The target was a YCII-related domain-containing protein from Actinomycetes, possibly a single domain of it.

Target sequence: MEFALLVFGQETDWDRMTPQEREERFTANRAYGRAMTEAGVRIVYGARLARPACAEHEERAGEGVREVGGLWIIDVPSEEEALSWARAMPLSDSGRVEVRRCDGPPRDRESARPPA

Starting nanobody, numbered sequentially along the chain: EVQLVESGGGLVQPGGSLRLSCAASGRFFRLYSMAWFRQAPGQEREFVAGITGIGGKTLYADSVRGRFTNSRDNSKNTLYLQMNSLRAEDTAVYYCAAVNRGGLKIPTGPSDFAYWGQGTLVTVSS

In silico complex, binder last:
Amino acid sequence: MEFALLVFGQETDWDRMTPQEREERFTANRAYGRAMTEAGVRIVYGARLARPACAEHEERAGEGVREVGGLWIIDVPSEEEALSWARAMPLSDSGRVEVRRCDGPPRDRESARPPA
Amino acid sequence: EVQLVESGGGLVQPGGSLRLSCAASGRFFRLYSMAWFRQAPGQEREFVAGITGIGGKTLYADSVRGRFTNSRDNSKNTLYLQMNSLRAEDTAVYYCAAVNRGGLKIPTGPSDFAYWGQGTLVTVSS
């Protein structure tokens, strides 16, 4: 089963990081990914997400609003397994992760729209 | 899930050395921050030394800085505490502890740790 691990962090936290702090975050994410693959977990996709391009997010970020800043899609046998991996994720104090099962379209639906 | 078993405690003279080991189980060991705590009779558990899972960064209580070295060997799933220049006030039961989530930072409060070993007694006596 495929699960999305949605990583939440405030956009302003990333903007205030030094290059060294950002590199430490990337190193932690790579080590997390290696731990999953060594455990036999198939990583369907993983990425850090850039700040939203919308002006609405800039206003909300100034108010301390938390936005999705990262994503993993993993293939594991159960929701319990997905939650275990989410709990093990190397997060900052302000970081949170949400686990969502990926619902596919019905078998006879057209595939999802191609990216723009 | 993490299971922790300490070893290496014993009786030692002041100025002596001991090396404590904490055997850990579980596939998340290398992602968890871990720490050593100690508890003397009649006192609360006290943070001694911590180490991150990723990057191997360490943090020491002021009372042990320069005398104790915390390290981990992920290939053996083992946390170590090398204790040198031991003093009578280091006498305590030493506990290995791990958080129940990944993190970039070492907490120092006992309530932040979910997994604990049974402890190993260190006695420093002339």

All structures and binding effects described here were model predictions, and experiments might show something different.

The first variant, Arg30 to Ile in CDR1 of the binder, scored level with the starting design. Arg30 had rested against target Ala35 and formed a salt bridge with Glu38, whereas Ile30 only grazed Ala35. Elsewhere, binder Asn100 gained a backbone hydrogen bond to target Arg87, and binder Lys105 packed against target Asp93. The salt bridge was apparently dispensable, or these gains offset its loss. The starting sequence remained the working design.

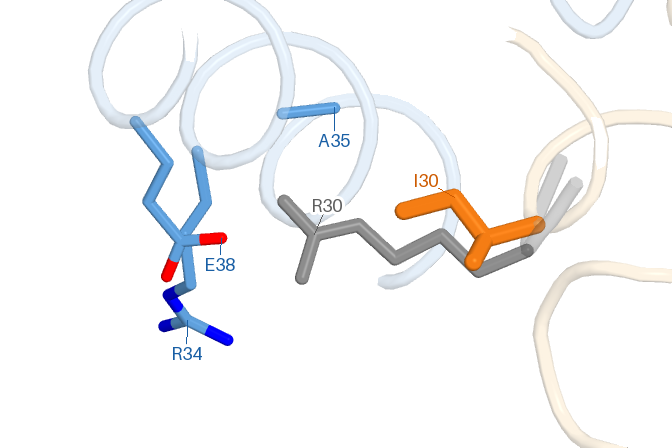
Binder Arg30 to Ile beside target Arg34, Ala35 and Glu38, with the old side chain in gray, the new one in orange and target residues in blue. Throughout, dashed lines are the polar contacts of just the one model drawn; some don't hold up in repeat predictions, and the text doesn't count them.

Mutating Thr52 to Gln in CDR2 gave a variant that scored above the working design. Neither side chain made a persistent contact with the target, but the surrounding interface rearranged. Binder Phe28 traded target Trp85 for Glu81, binder Leu31 reached target Ser84, and binder Ile54 reached target Ala35, while binder Arg30 lost its contacts with Ala35 and Glu38. The benefit was probably indirect, perhaps a change in how the loops sat. Gln52 was carried forward.

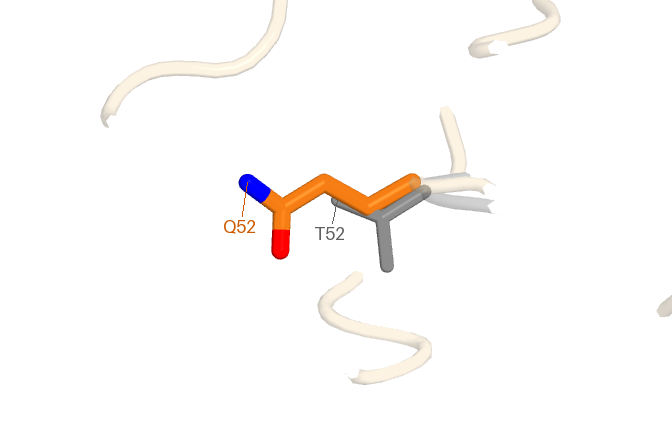
Binder Thr52 to Gln, with the old binder laid onto the new pose and no target residue near enough to be drawn.

Asn100 to Leu, in CDR3, also scored above the working design. The asparagine had only brushed target Arg87, but the leucine packed against Ser84, Arg87 and Ala88, and binder Ile54 gained a contact with target Trp85. These three neighbors of Leu100 lie on one face of a helix, where the small serine and alanine leave room beside the aliphatic stem of the arginine. A medium-sized nonpolar side chain probably covered this patch better than a polar amide. Leu100 joined the working design.

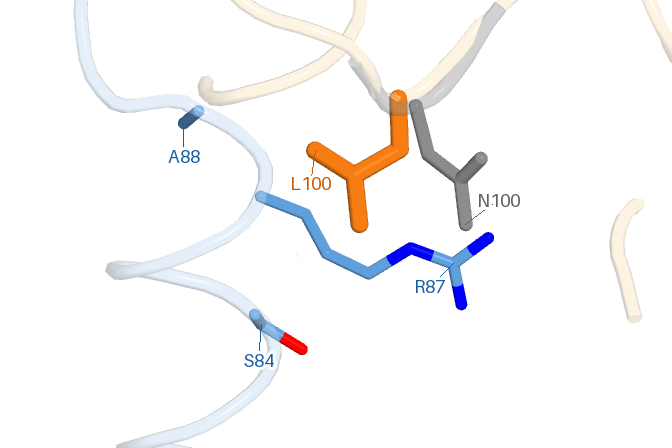
Binder Asn100 to Leu, with target Ser84, Arg87 and Ala88.

With Arg30 changed to Asn, the variant scored about the same as the working design and was not kept. The arginine's salt bridge to target Glu38, which came and went between models, was present in this comparison, whereas Asn30 had no lasting contact. Binder Ile54 also lost target Trp85. Since both isoleucine and asparagine were tolerated, position 30 seemed to contribute little to predicted binding.

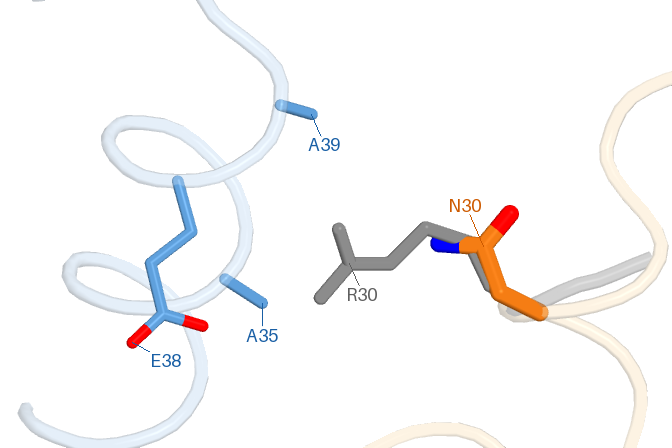
Binder Arg30 to Asn, with target Ala35, Glu38 and Ala39.

Leu104 to Tyr, in CDR3, scored neither above nor below the working design. Leu104 had packed against target Arg25 and Pro90. The tyrosine kept both, extended to Ala28, Leu91 and Ser92, and formed hydrogen bonds with Gln10 and the backbone of Pro90. The added contacts brought no net gain, possibly because polar groups must give up water before they can bond to each other. Leucine was retained.

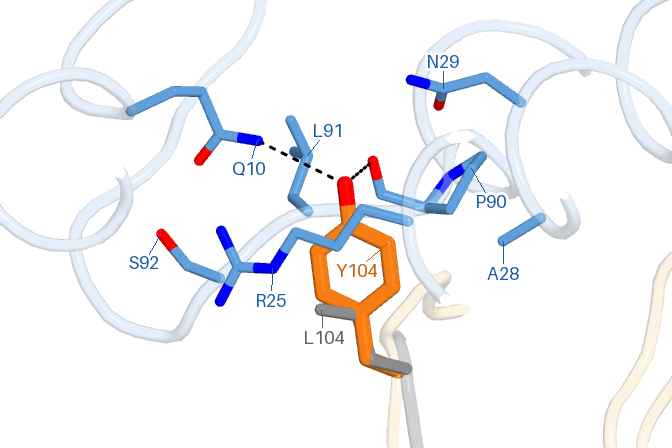
Binder Leu104 to Tyr, with target residues including Gln10, Arg25, Ala28, Pro90, Leu91 and Ser92.

The variant carrying Gly103 to Ile in CDR3 scored below the working design and was dropped. Glycine and isoleucine alike only skimmed the target loop at Met89, Pro90 and Leu91, so the contacts did not explain the decline. Isoleucine branches right next to the backbone, and it may have constrained CDR3 without gaining any packing in return.

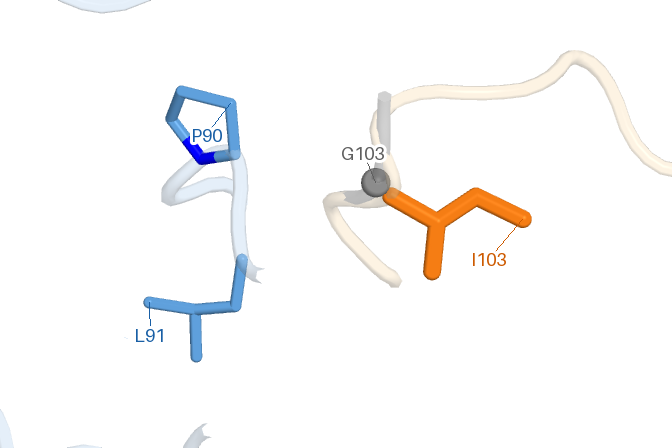
Binder Gly103 to Ile, with target Pro90 and Leu91.

Replacing Leu31 with Ile in CDR1 likewise scored below the working design. Leu31 had lain against target Ser84, Trp85 and Ala88, and its isomer kept only Trp85 and Ala88. In addition, binder Phe28 lost target Glu80 and binder Ile54 lost target Trp85. The two side chains are equal in size and similarly hydrophobic, which suggested that this site was sensitive to shape. Leu31 stayed.

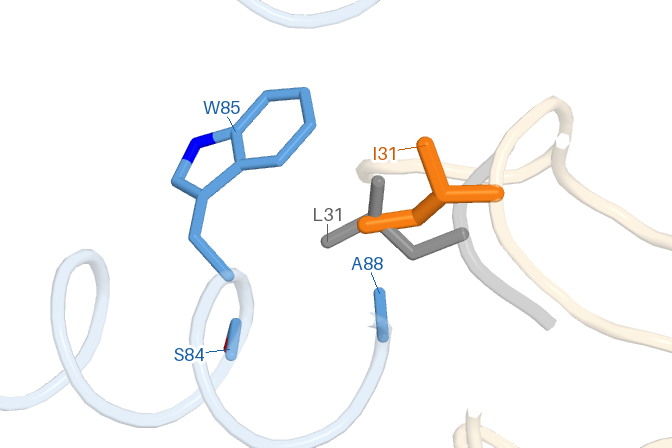
Binder Leu31 to Ile, with target Ser84, Trp85 and Ala88.

Leu104 to Phe scored on a par with the working design and was not adopted. Like tyrosine, phenylalanine added target Ala28, Leu91 and Ser92 to the leucine's contacts with Arg25 and Pro90, though it lacked the hydrogen bonds. The site evidently had room for a ring, with or without a hydroxyl, but wider coverage alone did not improve predicted binding.

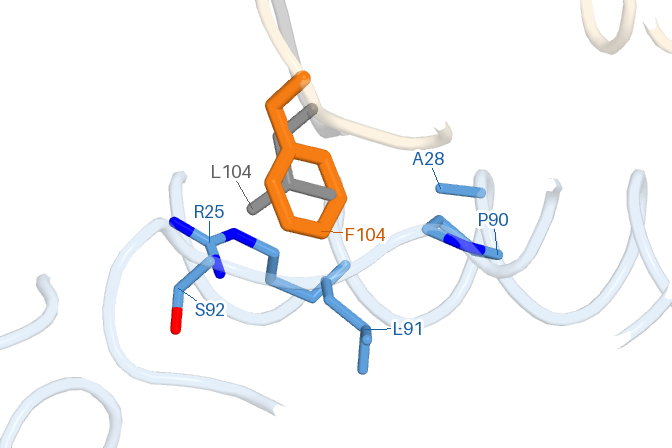
Binder Leu104 to Phe, with target Arg25, Ala28, Pro90, Leu91 and Ser92.

When Gly103 was mutated to Arg, the variant scored above the working design. Where glycine had been in slight contact with the target loop, arginine packed against Leu91. Binder Ile54 shifted as well, gaining target Pro90 and losing Ala35 and Trp85. Unlike isoleucine, arginine is unbranched near the backbone, and its flexible stem could plausibly lie along Leu91 while leaving the charged tip in water. Target Asp93 was nearby, but no salt bridge to it appeared. Arg103 became part of the working design.

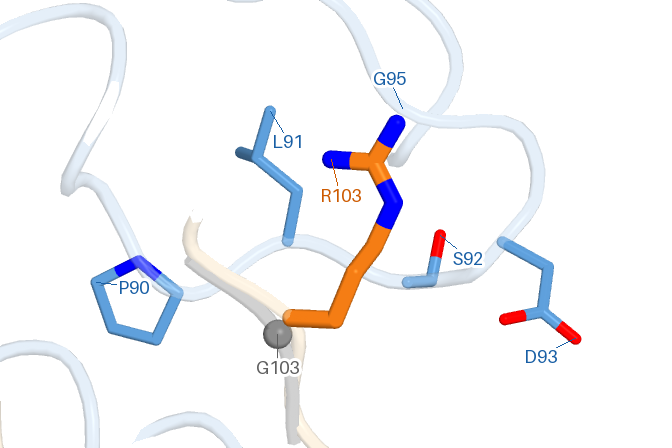
Binder Gly103 to Arg, with target Pro90, Leu91, Ser92, Asp93 and Gly95.

Phe28 to Ile, in CDR1, scored below the working design and was set aside. The phenyl ring had spread across target Glu80, Glu81 and Ser84, whereas isoleucine made only a glancing contact with Ser84. A broad, flat ring can cover the methylene groups of glutamates on a helix surface, and the shorter, branched side chain probably lacked the reach to do so.

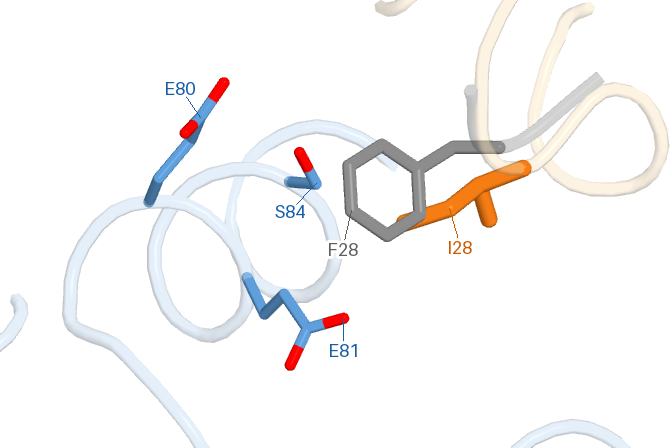
Binder Phe28 to Ile, with target Glu80, Glu81 and Ser84.

Ser111 to Ala, further along CDR3, scored much the same as the working design. Neither residue engaged the target consistently, so removing the hydroxyl had no evident bearing on the interface. The serine was left in place.

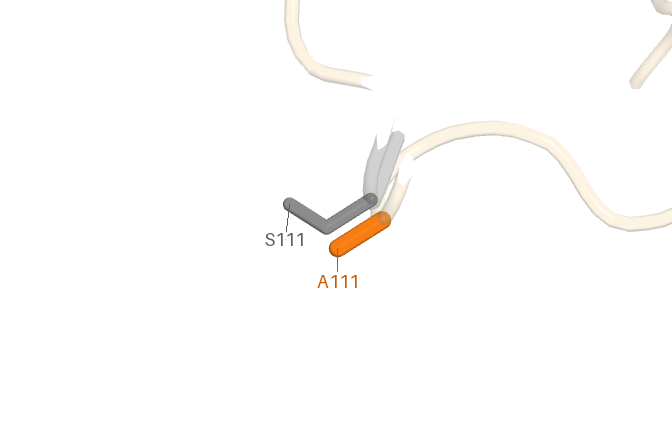
Binder Ser111 to Ala, with no target residue near enough to be drawn.

The CDR2 mutation Gly55 to Leu also scored level with the working design. Gly55 had lightly touched target Ala31, and the leucine packed against Ala28 instead. Binder Phe28 gained target Trp85, and binder Arg103 formed hydrogen bonds to the backbone of target Ser92 and Asp93. Against this, binder Arg27 lost its salt bridge to target Glu80, and binder Phe28 and Leu31 both lost target Ser84. The gains and losses may have cancelled, and the mutation was not kept.

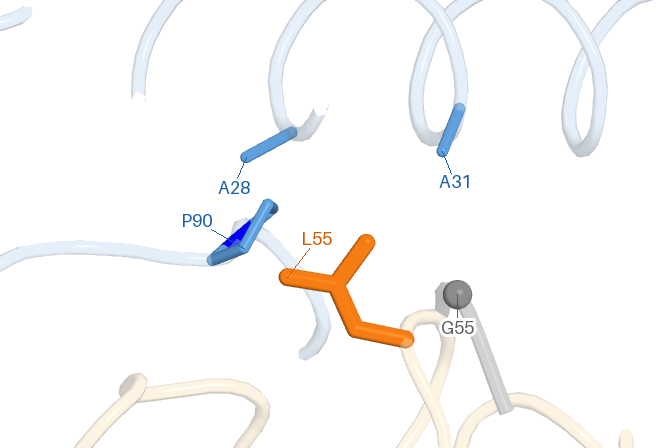
Binder Gly55 to Leu, with target Ala28, Ala31 and Pro90.

Changing Leu100 to Tyr produced a variant that scored far below the working design. Tyrosine still packed against target Ser84 and Arg87 and added a hydrogen bond to Ser84, but it lost the leucine's contact with Ala88. Binder Ile54 also came away from target Pro90. Taken with the asparagine result, this suggested a site that favored a compact nonpolar group, where a hydrogen bond could not make up for the poorer fit of a long, rigid ring. Leu100 was retained.

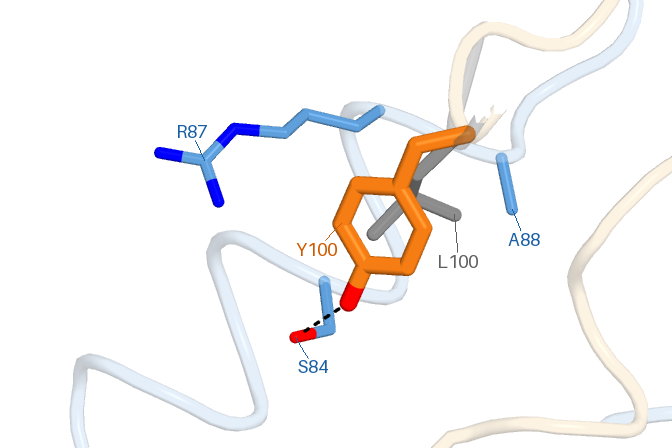
Binder Leu100 to Tyr, with target Ser84, Arg87 and Ala88.

Gly102 to Leu, in CDR3, scored far below the working design and was discarded. Gly102 had formed a main-chain hydrogen bond with the backbone of target Arg87. With leucine, the complex could not be modelled with confidence, so no new contacts could be assigned. Such a close approach of two backbones may have left no room for a side chain, or may have required a conformation that only glycine adopts easily.

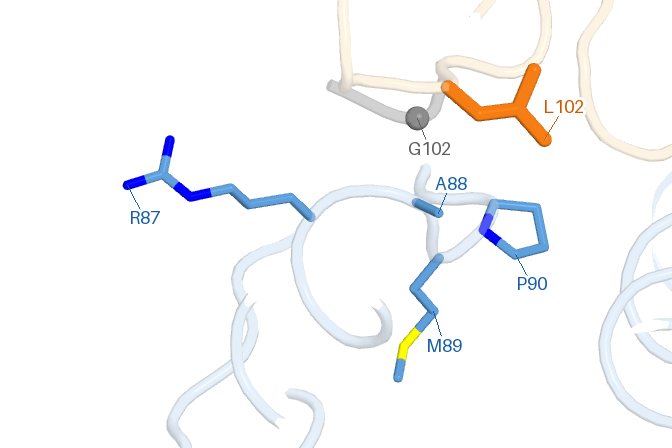
Binder Gly102 to Leu, with target Arg87, Ala88, Met89 and Pro90.

The Arg27 to Val variant, altered in CDR1, scored below the working design. Arg27 had formed salt bridges with target Glu80 and Glu81, while the short, uncharged valine made no stable contact. Binder Leu104 also lost target Arg25. In contrast to Arg30, this arginine appeared to matter, probably because it complemented a pair of adjacent acidic residues. It stayed in the working design.

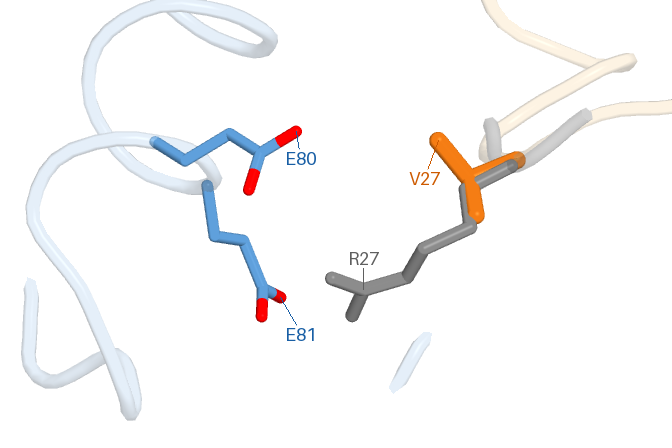
Binder Arg27 to Val, with target Glu80 and Glu81.

Leu31 to Asp scored far below the working design and was not taken further. The aspartate gave up the leucine's packing against target Trp85 and Ala88. It lay instead against Ser84 and Arg87, with a hydrogen bond to the former and a salt bridge to the latter. The binder's pose shifted, with Ile54 losing target Ala31 and Pro90, and Leu100 losing target Ser84. A carboxylate is costly to bury against a nonpolar surface, and its new polar partners apparently did not compensate for the lost packing.

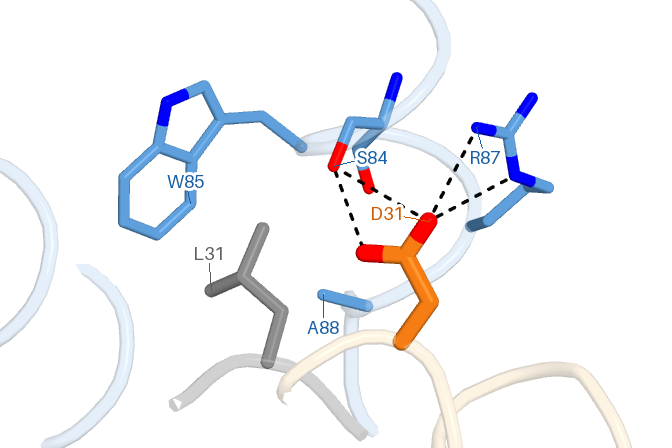
Binder Leu31 to Asp, with target Ser84, Trp85, Arg87 and Ala88.

Leu104 to Met scored about even with the working design and was not adopted. In this comparison, Leu104 packed against target Arg25, Pro90, Leu91 and Ser92, and its main chain was hydrogen-bonded to that of Leu91. Methionine preserved the bond and the packing with Arg25 and Pro90, but exchanged the other packing contacts for Ala28. Binder Arg103 gained hydrogen bonds to the backbone of target Ser92 and Gly95, while binder Ile54 lost target Ala88 and Pro90. As with the aromatic variants, another sizeable, largely nonpolar side chain seemed to serve equally well.

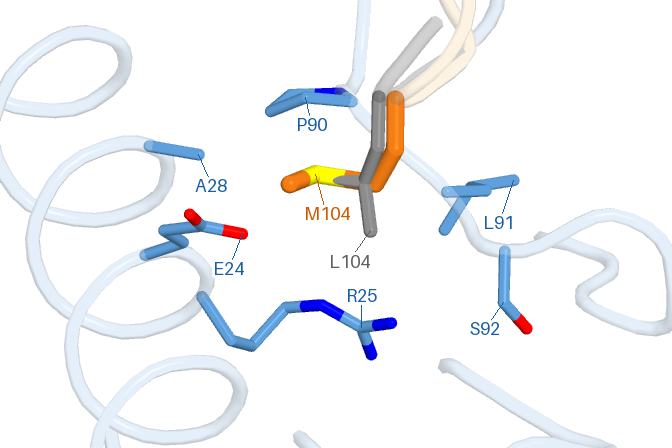
Binder Leu104 to Met, with target Glu24, Arg25, Ala28, Pro90, Leu91 and Ser92.

The best design overall combined Thr52 to Gln, Asn100 to Leu and Gly103 to Arg. It scored far above the starting nanobody, and its interface was predicted with moderate confidence.

Final sequence: EVQLVESGGGLVQPGGSLRLSCAASGRFFRLYSMAWFRQAPGQEREFVAGIQGIGGKTLYADSVRGRFTNSRDNSKNTLYLQMNSLRAEDTAVYYCAAVLRGRLKIPTGPSDFAYWGQGTLVTVSS

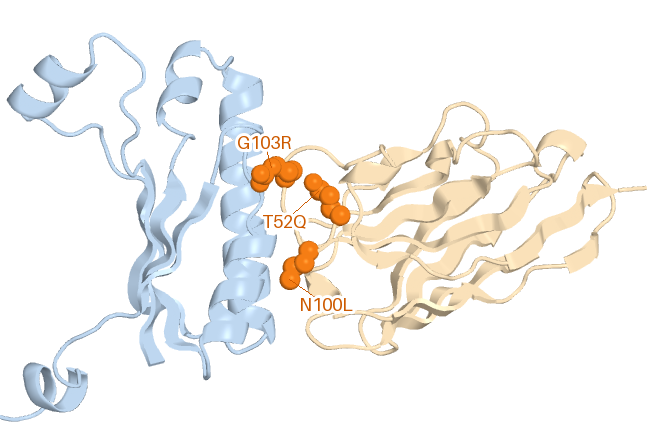
The whole final complex, with the target in pale blue, the binder in pale orange and the side chains that differ from the start as orange spheres.

The predictions favored a binder that fitted closely against the target helix from Glu80 to Ala88 and the loop that follows it. On the helix, they favored binder Arg27 opposite the acidic Glu80 and Glu81, an aromatic ring at position 28, leucine at 31 against Ser84, Trp85 and Ala88, and leucine at 100 against Ser84, Arg87 and Ala88. In CDR3, they also favored glycine at 102 for the backbone bond to target Arg87, a long, flexible arginine at 103 along target Leu91, and a sizeable, largely nonpolar residue at 104 against target Arg25 and Pro90. Binder Ile54 added packing against target Ala31, Tyr32, Ala88 and Pro90, although it was never varied, and Gln52 was preferred without a steady contact of its own. Binder positions 30, 55 and 111 tolerated the substitutions tried.

The predictions disfavored the beta-branched residues tried at binder positions 27, 28, 31 and 103 and, more strongly, aspartate at 31, tyrosine at 100 and leucine in place of Gly102. On this surface, new hydrogen bonds or salt bridges did not improve predicted binding when they came at the expense of well-fitted nonpolar packing.